Biochemist: The target is a small monomeric GTPase from Leotiomycetes: MSTSSRNKNDAQRGQRPDFSRIVLIGDNGSGKTALITRFIFNTFPPPSTNSSSTPKRHRTQRVISSQPCIIELVEAEPQPLASRDGNVNEEIVKEIANADAVVLVYSICGLRWHPLHCEIETERDEWWKMPLEGVKRFAGLVRDEEEGDGREGDDEDEVVMMVLGCQKDREHLRIVREERGRDLAAELGCGFAEVEVQSGCEDINAVIDSLVMHVRERRRRRAECSFCKETALPAPTTGFWERILRR

The starting nanobody, numbered sequentially, is: QVQLVESGGGSVQAGGSLRLSCAASGRNFFIHQMAWFRQAPGKERENVAVIIIFSDTTYYAESVKGRFTISRDNAKNTVYLQMNSLKPEDTAVYYCAATNSLSSPSTSTSEYPYWGQGTQVTVSS

Folding the sequences together gives this model.
């Protein structure tokens, strides 16, 4: 452990920030704005605002695993997907196409404006499914965009996704058991967390750290895969091949 | 779906060593923690060690502390369990498990949605 190679690495950390665009998709009232407000401004509750069809964007810089990262959080509302026309889907599709990571947000308490108007007594044991059906729909949007944009079908090309069960500070109002959200996320190949942001930023900070680390790993895998595809080409077309092979 | 494949099991005399490997693969690859569990005949599956991905944080059951080491090769998405000073009571089927959940390290089987098929470790006296 006493070799000089350790000394060569001392000054290389954190020279240039990388960049992660993280799109949060969730129904109105799911807790998206509170997550962003806590992460960006370290405050709670979030400002009360009128609903908007325009995604909200915020940038900040954090050091994650000793490397600085510029993080852009994009708040997207998929409610326009209920529109017959479907034309609102184009905005969210563009955000997904440009995302490094996608966060699918639901409330463990369900949607606030639905509970008494959904004939609850006839479907009480089904209430926990409603927030998760939204998550499934959002995941479907991401998968559709990957097929239209990527076409490679390589597992290493898939966007980083995570499912967040929000409003854990309201545990007494829970309708979605944690394992239900976790197991759905596992089925979808997504990460999972339950978060509360009323008391502090620990939960959202851990989520963002994990997302950025997975984005960085995905980029490493994609860079390695691109190199392998070039070396597998049937015939050399440029001096690039000769440089790679002579190494 | 994440797939976990264990290898490295076998038979060894007491006092010997084995190294188990668990390779993770599949589509939609999001794992936060990986763990080793073991199950002896007639007993419940119990945690042996946990490692949190992207950190050096590890946890060990008291019965294996100082003898077993969990580690990860980030480039290969592989987790190892180095088992030294093996005892007959370490005989069990060893399972690799993984969770997609960003939670505190967990020793409960119910927290892990992904499991390997297991590898037999037999320690003879």
């Amino acid at each position: 452990m006493s070799t000089s190679s350790r000394n060569k690495n001392d000054a290389q950390r954190g020279q240039r920030p990388d960049f992660s665009r993280i799109v949060l998709i969730g129904d109105n009232g799911s807790g998206k704005t509170a997550l962003i407000t806590r992460f960006i401004f370290n405050t709670f509750p979030p400002p009360s605002t009128n609903s908007s069809s325009t995604p909200k964007r915020h940038r900040t810089q954090r050091v994650i695993s000793s490397q600085p990262c510029i993080i852009e959080l994009v708040e997207a509302e998929p409610q326009p997907l209920a529109s017959r026309d479907g034309n609102v889907n184009e905005e969210i599709v563009k955000e997904i196409a440009n995302a490094d990571a996608v966060v699918l947000v639901y409330s463990i308490c369900g949607l606030r404006w639905h509970p008494l108007h959904c004939e609850i007594e006839t479907e009480r044991d089904e209430w926990w499914k409603m927030p998760l059906e939204g998550v499934k729909r959002f995941a479907g949007l991401v998968r559709d965009e990957e097929e239209g944009d990527g076409r490679e079908g390589d597992d290493e090309d898939e966007v980083v996704m995570m499912v967040l069960g929000c409003q854990k500070d309201r545990e007494h109002l829970r309708i979605v058991r944690e394992e239900r959200g976790r197991d759905l996320a596992a089925e979808l190949g997504c990460g999972f967390a339950e978060v509360e942001v009323q008391s502090g930023c620990e939960d959202i900070n851990a989520v963002i750290d994990s997302l950025v680390m997975h984005v960085r790993e995905r980029r490493r895998r994609r860079a390695e895969c691109s190199f392998c595809k070039e070396t597998a080409l049937p015939a050399p077309t440029t001096g690039f091949w000769e440089r790679i092979l002579r190494r | 779906q994440v797939q976990l494949v264990e290898s490295g099991g076998g038979s060894v005399q007491a006092g010997g060593s084995l190294r188990l490997s668990c390779a993770a693969s599949g589509r939609n690859f999001f794992i936060h923690q990986m763990a080793w569990f073991r199950q002896a005949p007639g007993k419940e599956r119990e945690n042996v060690a946990v490692i949190i991905i992207f950190s050096d944080t590890t946890y060990y059951a008291e019965s294996v502390k100082g003898r077993f080491t969990i580690s990860r090769d980030n480039a290969k998405n592989t987790v190892y369990l180095q088992m030294n000073s093996l005892k007959p009571e370490d005989t069990a089927v060893y399972y690799c498990a993984a969770t997609n959940s960003l939670s505190s390290p967990s020793t409960s089987t119910s927290e892990y949605p992904y499991w390997g098929q297991g590898t037999q470790v037999t320690v003879s006296s």

Structural biologist: Every structure and binding outcome here is a computer prediction, not a measurement.

Biochemist: Take Asn28→Leu in the binder's CDR1, where Asn rests against target Glu158. Better, worse or equivalent?

Structural biologist: A worse binder, by prediction. Leu meets target Phe240 instead, and binder Leu102 loses several packing partners, which may be the cost.

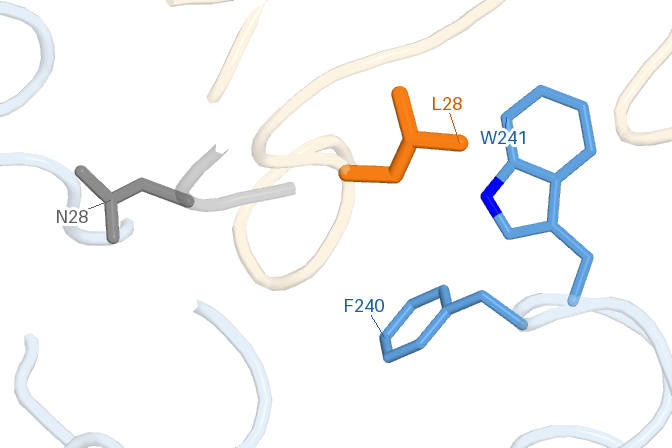
Asn28→Leu near target Phe240 and Trp241, with the old binder overlaid on the new pose, the old side chain gray, the new orange and target residues blue. Only one of the repeated predictions is pictured each time, with dashes for its possible hydrogen bonds; a bond that most other predictions lack is treated as absent in the text.

Biochemist: What would you expect from Leu102→Phe with Glu111→Gln, in CDR3? Leu packs against target Met162, Ala193, Val207 and Ser210; Glu salt-bridges target Arg182.

Structural biologist: Expect weaker binding, likely. Phe keeps those partners, Gln hydrogen-bonds to Arg182, and the pose shifts. Either the added bulk or the lost salt bridge could be responsible.

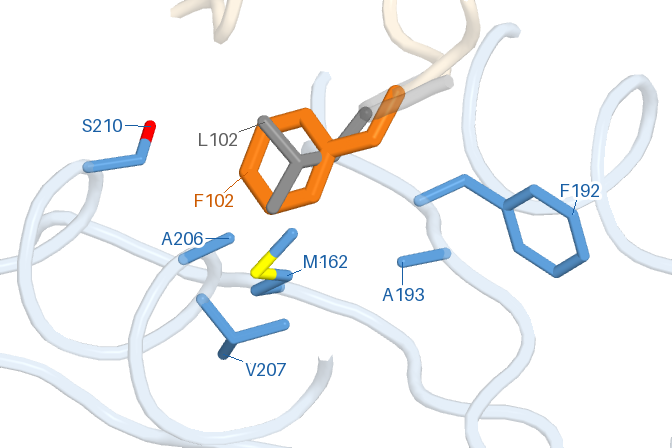
Leu102→Phe beside target Met162, Ala193, Val207 and Ser210.

Biochemist: CDR1's Phe29 only grazes target Gly189 and His214. Is Phe29→Leu harmful or helpful?

Structural biologist: Neither, the prediction suggests. Leu just brushes His214, so this position seems peripheral. The starting design remains the current lead.

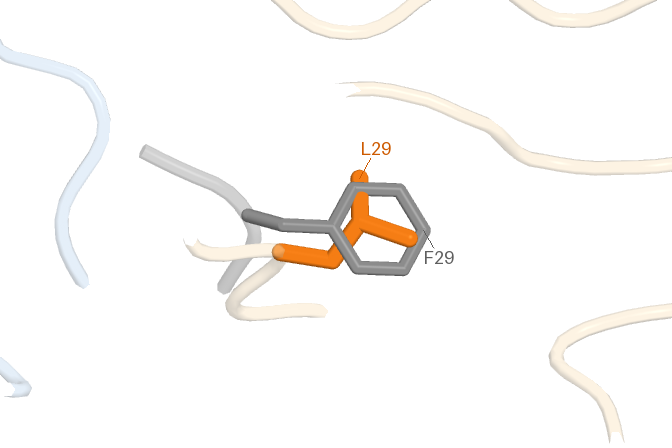
Phe29→Leu, with no target residue near enough to draw.

Biochemist: What happens with Asn100→Leu in CDR3? Asn hydrogen-bonds to the backbone of target Arg182 and Cys190, and pairs main chains with target Phe192.

Structural biologist: Predicted binding deteriorates sharply, and no reliable pose emerges. Leu is similar in size, but lacks the amide that probably anchors this loop.

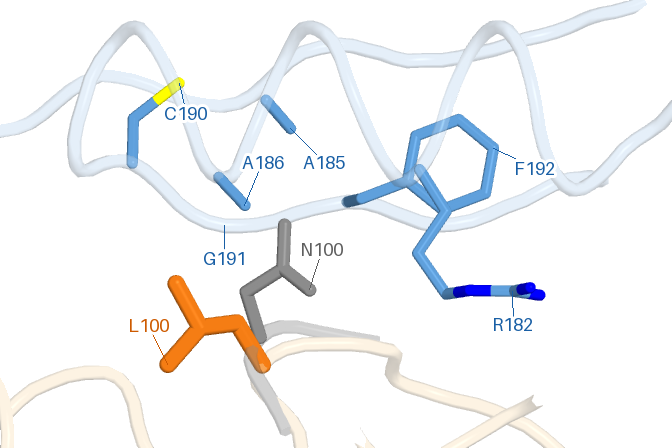
Asn100→Leu beside target Arg182, Ala186, Cys190 and Phe192.

Biochemist: Evaluate Glu111→Arg. Besides bridging to target Arg182, Glu sits near the like-charged target Glu178.

Structural biologist: A better binder, as modelled, and now the current lead. Arg salt-bridges Glu178 and lies near Arg182. Attraction and repulsion trade places, so perhaps the longer side chain finds a better geometry.

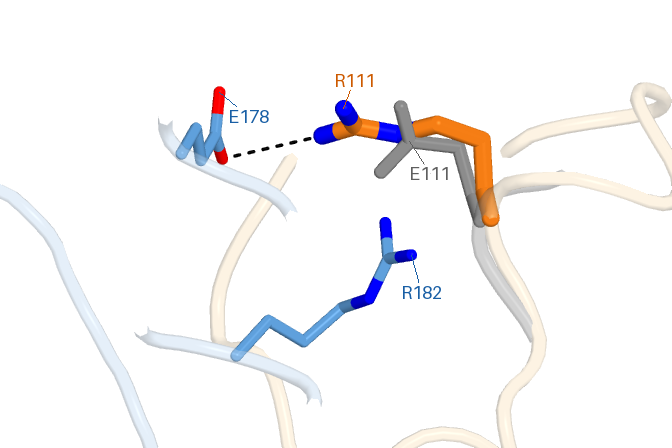
Glu111→Arg with target Glu178 and Arg182.

Biochemist: Next door to Asn100, binder Ser101 leans on target Arg182. What would you expect from Ser101→Ile?

Structural biologist: Expect much weaker binding. Ile still touches Arg182, but binder Ile31 loses its backbone hydrogen bond to target His214. Extra bulk may disturb the fit, though the contacts hardly explain so large a drop.

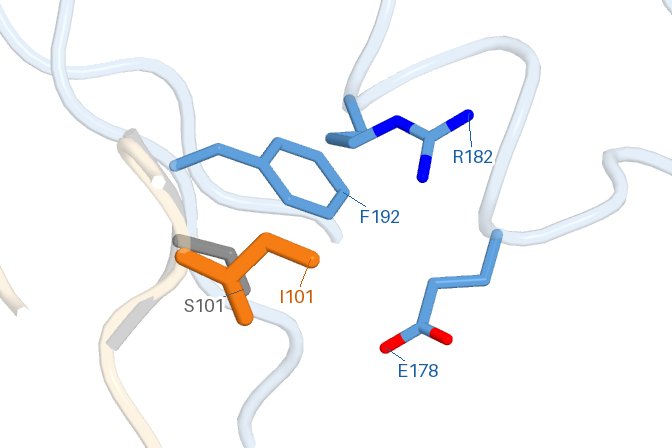
Ser101→Ile near target Glu178, Arg182 and Phe192.

Biochemist: Is Asn100→Lys, at that backbone-binding amide, harmful or helpful?

Structural biologist: Very harmful, in the prediction, leaving no dependable pose. Lys can donate hydrogen bonds, but is presumably too long and too charged to stand in for Asn.

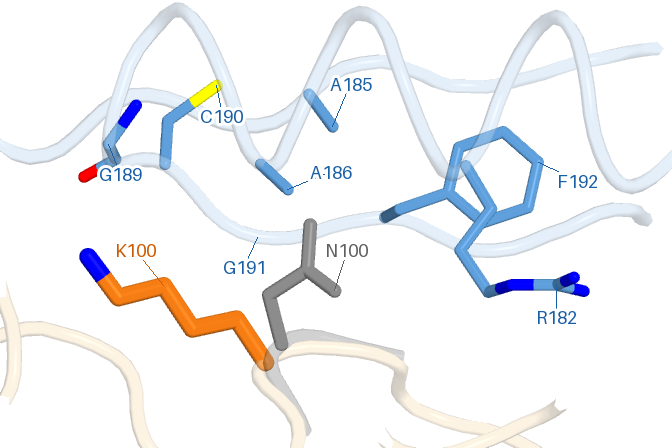
Asn100→Lys beside target Arg182, Ala186, Cys190 and Phe192.

Biochemist: What happens with Arg27→Lys plus Leu102→Asp? In the current lead, CDR1's Arg27 salt-bridges target Glu158, and Leu102 contacts target Met162, Val207 and Ser210.

Structural biologist: Modelled binding deteriorates badly. The pose moves, Lys touches target Asp155, and Asp102 gives up Leu's contacts, landing near the like-charged target Glu178. This variant cannot separate the swaps.

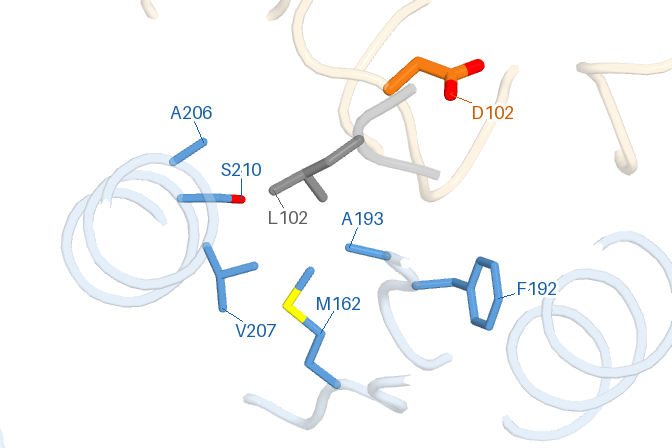
Leu102→Asp with target Met162, Phe192, Val207 and Ser210.

Biochemist: Then evaluate Leu102→Asp alone, against that same patch.

Structural biologist: A far worse binder by prediction, with no trustworthy pose. This swap is damaging by itself, probably because a carboxylate loses its water against a largely nonpolar surface without gaining a partner.

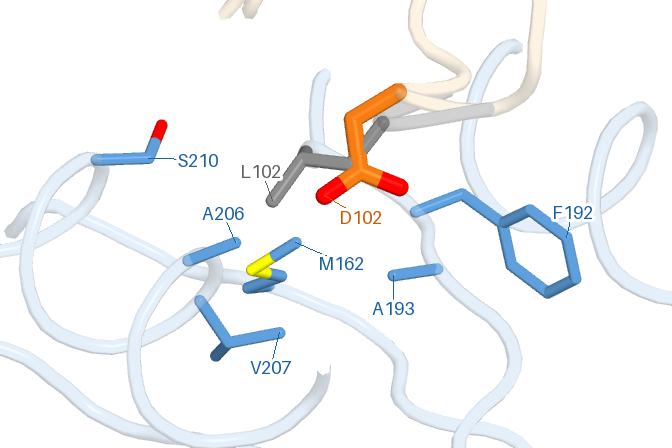
Leu102→Asp beside target Met162, Ala193, Val207 and Ser210.

Biochemist: What would you expect from Asn28→Tyr, where Asn touches target Glu158?

Structural biologist: Expect roughly unchanged binding. Tyr spreads across target Arg143, Glu158 and Gly189, but the extra contact seems to add little. The Arg111 variant remains the current lead.

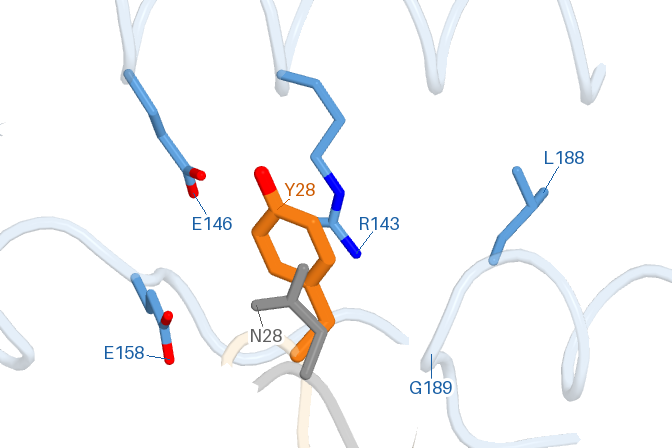
Asn28→Tyr near target Arg143, Glu158 and Gly189.

Biochemist: Is Ser101→Thr with Leu102→Val harmful or helpful? Ser touches target Arg182; Leu covers target Met162, Val207 and Ser210.

Structural biologist: Helpful, the prediction indicates, and both join the current lead. Thr packs against target Phe192. Val keeps the main-chain bond to Phe192 and meets target Ala206, Val207 and Ser210, while binder His32 gains a hydrogen bond to Ser210. The pair may seat the loop more snugly, but neither swap can be credited alone.

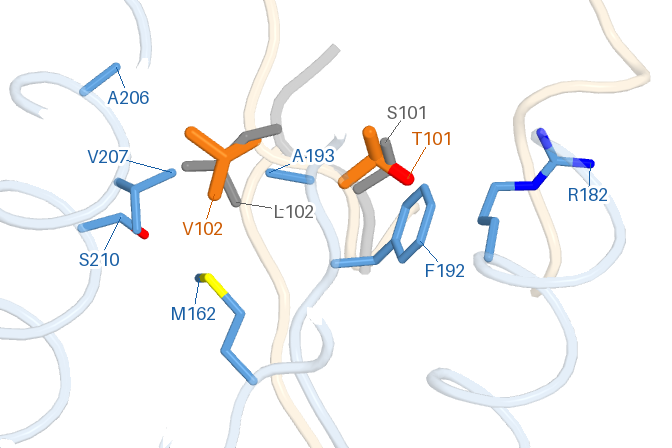
Ser101→Thr and Leu102→Val among target Arg182, Phe192, Ala206, Val207 and Ser210.

Biochemist: What happens with His32→Glu in CDR1, given that bond to target Ser210?

Structural biologist: Predicted binding improves, so this becomes the current lead. Glu hydrogen-bonds to both Ser210 and target His214. Its carboxylate probably suits these neighboring donors on the helix.

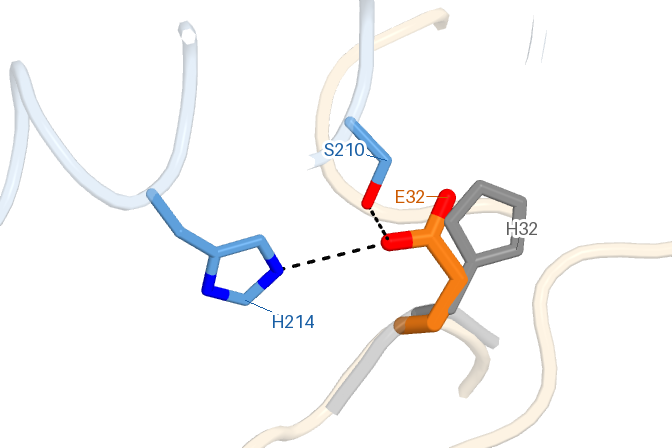
His32→Glu with target Ser210 and His214.

Biochemist: Evaluate Asn28→Ser with Asn100→Val. Asn28 now hydrogen-bonds to target Glu158, and Asn100 still grips the backbone of target Arg182 and Cys190.

Structural biologist: A far worse binder, as computed. Ser makes no lasting contact. Val keeps the main-chain pairing with target Phe192 but loses the amide's bonds, and binder Phe30 loses much of its packing. Earlier variants point toward position 100, though both swaps may contribute.

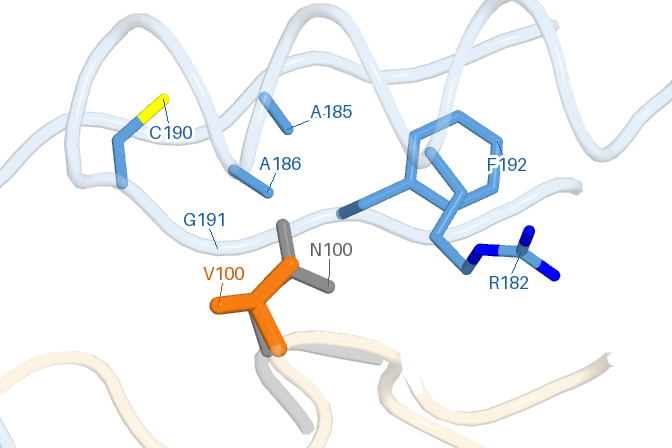
Asn100→Val beside target Arg182, Ala186, Cys190 and Phe192.

Biochemist: In the current lead, Val102 sits against target Ala206 and Ser210. What would you expect from Val102→Thr?

Structural biologist: Expect much weaker binding. Thr keeps Ala206 and the backbone bond to target Phe192, but loses Ser210. Its shape is nearly Val's, so replacing a methyl with a poorly accommodated hydroxyl is the likely problem.

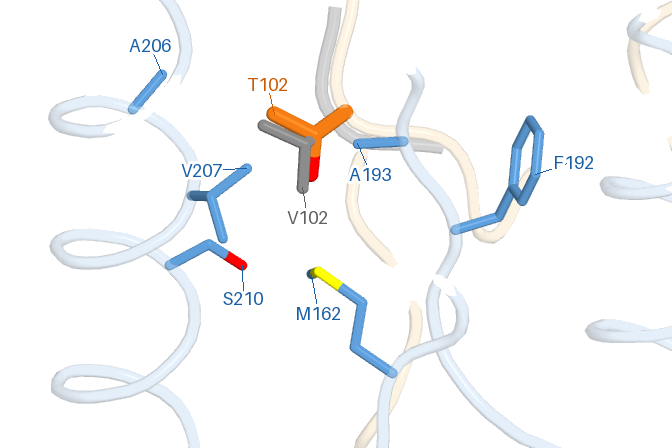
Val102→Thr near target Phe192, Ala206 and Ser210.

Biochemist: CDR3's Tyr114 hydrogen-bonds to the backbone of target Ala186. Is Tyr114→Glu harmful or helpful?

Structural biologist: Neither, by prediction, and the current lead stands. Glu scarcely reaches Ala186. The lost bond may matter little, or be offset by binder Asn28 finding new partners in target Arg143 and Leu188.

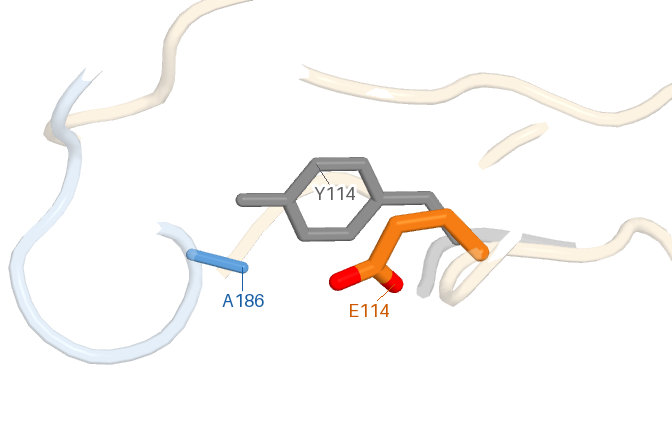
Tyr114→Glu beside target Ala186.

Biochemist: What happens with Val102→Gln, at the contact with target Ala206 and Ser210?

Structural biologist: Modelled binding deteriorates. Like Thr, Gln keeps Ala206 and the backbone bond but loses Ser210. Polarity again seems unwelcome, although the contacts don't show why Gln costs less.

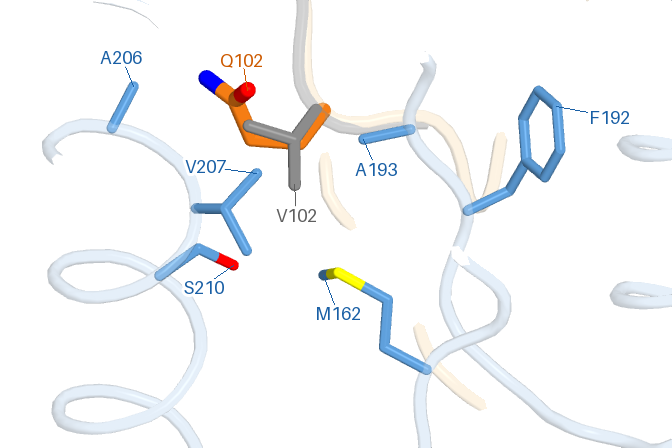
Val102→Gln near target Phe192, Ala206 and Ser210.

Biochemist: Evaluate Phe30→Gln with Glu32→Gln, in CDR1. Phe covers target Val160, Met162, Cys190, Gly191 and His214; Glu bonds to target Ser210 and His214.

Structural biologist: A worse binder, the prediction says. Gln30 touches only target Gly189 and Cys190, and Gln32 keeps only Ser210. Lost aromatic packing, the lost His214 bond, or both could explain it.

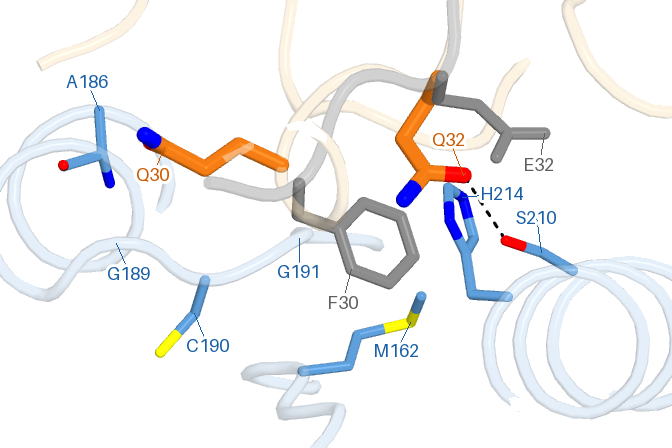
Phe30→Gln and Glu32→Gln near target Met162, Gly189, Cys190, Ser210 and His214.

Biochemist: Which design comes out best overall?

Structural biologist: The one carrying His32→Glu, Ser101→Thr, Leu102→Val and Glu111→Arg. It is predicted to bind far better than the start, with a confidently modelled interface: QVQLVESGGGSVQAGGSLRLSCAASGRNFFIEQMAWFRQAPGKERENVAVIIIFSDTTYYAESVKGRFTISRDNAKNTVYLQMNSLKPEDTAVYYCAATNTVSSPSTSTSRYPYWGQGTQVTVSS

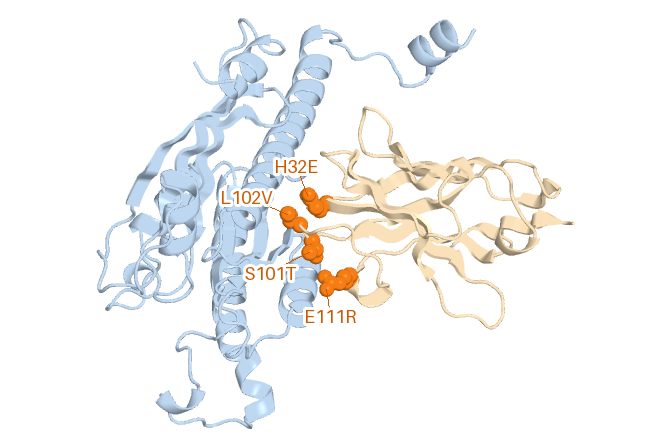
The final complex, with the target pale blue, the binder pale orange and the changed side chains as orange spheres.

Biochemist: So what does this target want from a binder?

Structural biologist: The predictions favor a CDR3 that pairs its backbone with the target strand at Phe192. Binder position 100 wants Asn, whose amide bonds to the target's backbone. Position 102 wants a modest nonpolar side chain, with Val alongside a small Thr101 faring best. Arg111 is preferred over Glu opposite target Glu178.

In CDR1, they favor Glu32 facing target Ser210 and His214, and keeping Phe30 over the patch around target Met162, though Phe30 is never changed alone. CDR2's Phe54 lies against target Met213, His214 and Glu217, but is untested. Binder positions 29 and 114 look more forgiving, and 28 accepts Tyr but not Leu.

The predictions argue against replacing Asn100, putting bulky Ile at 101, or placing a polar or charged side chain at 102.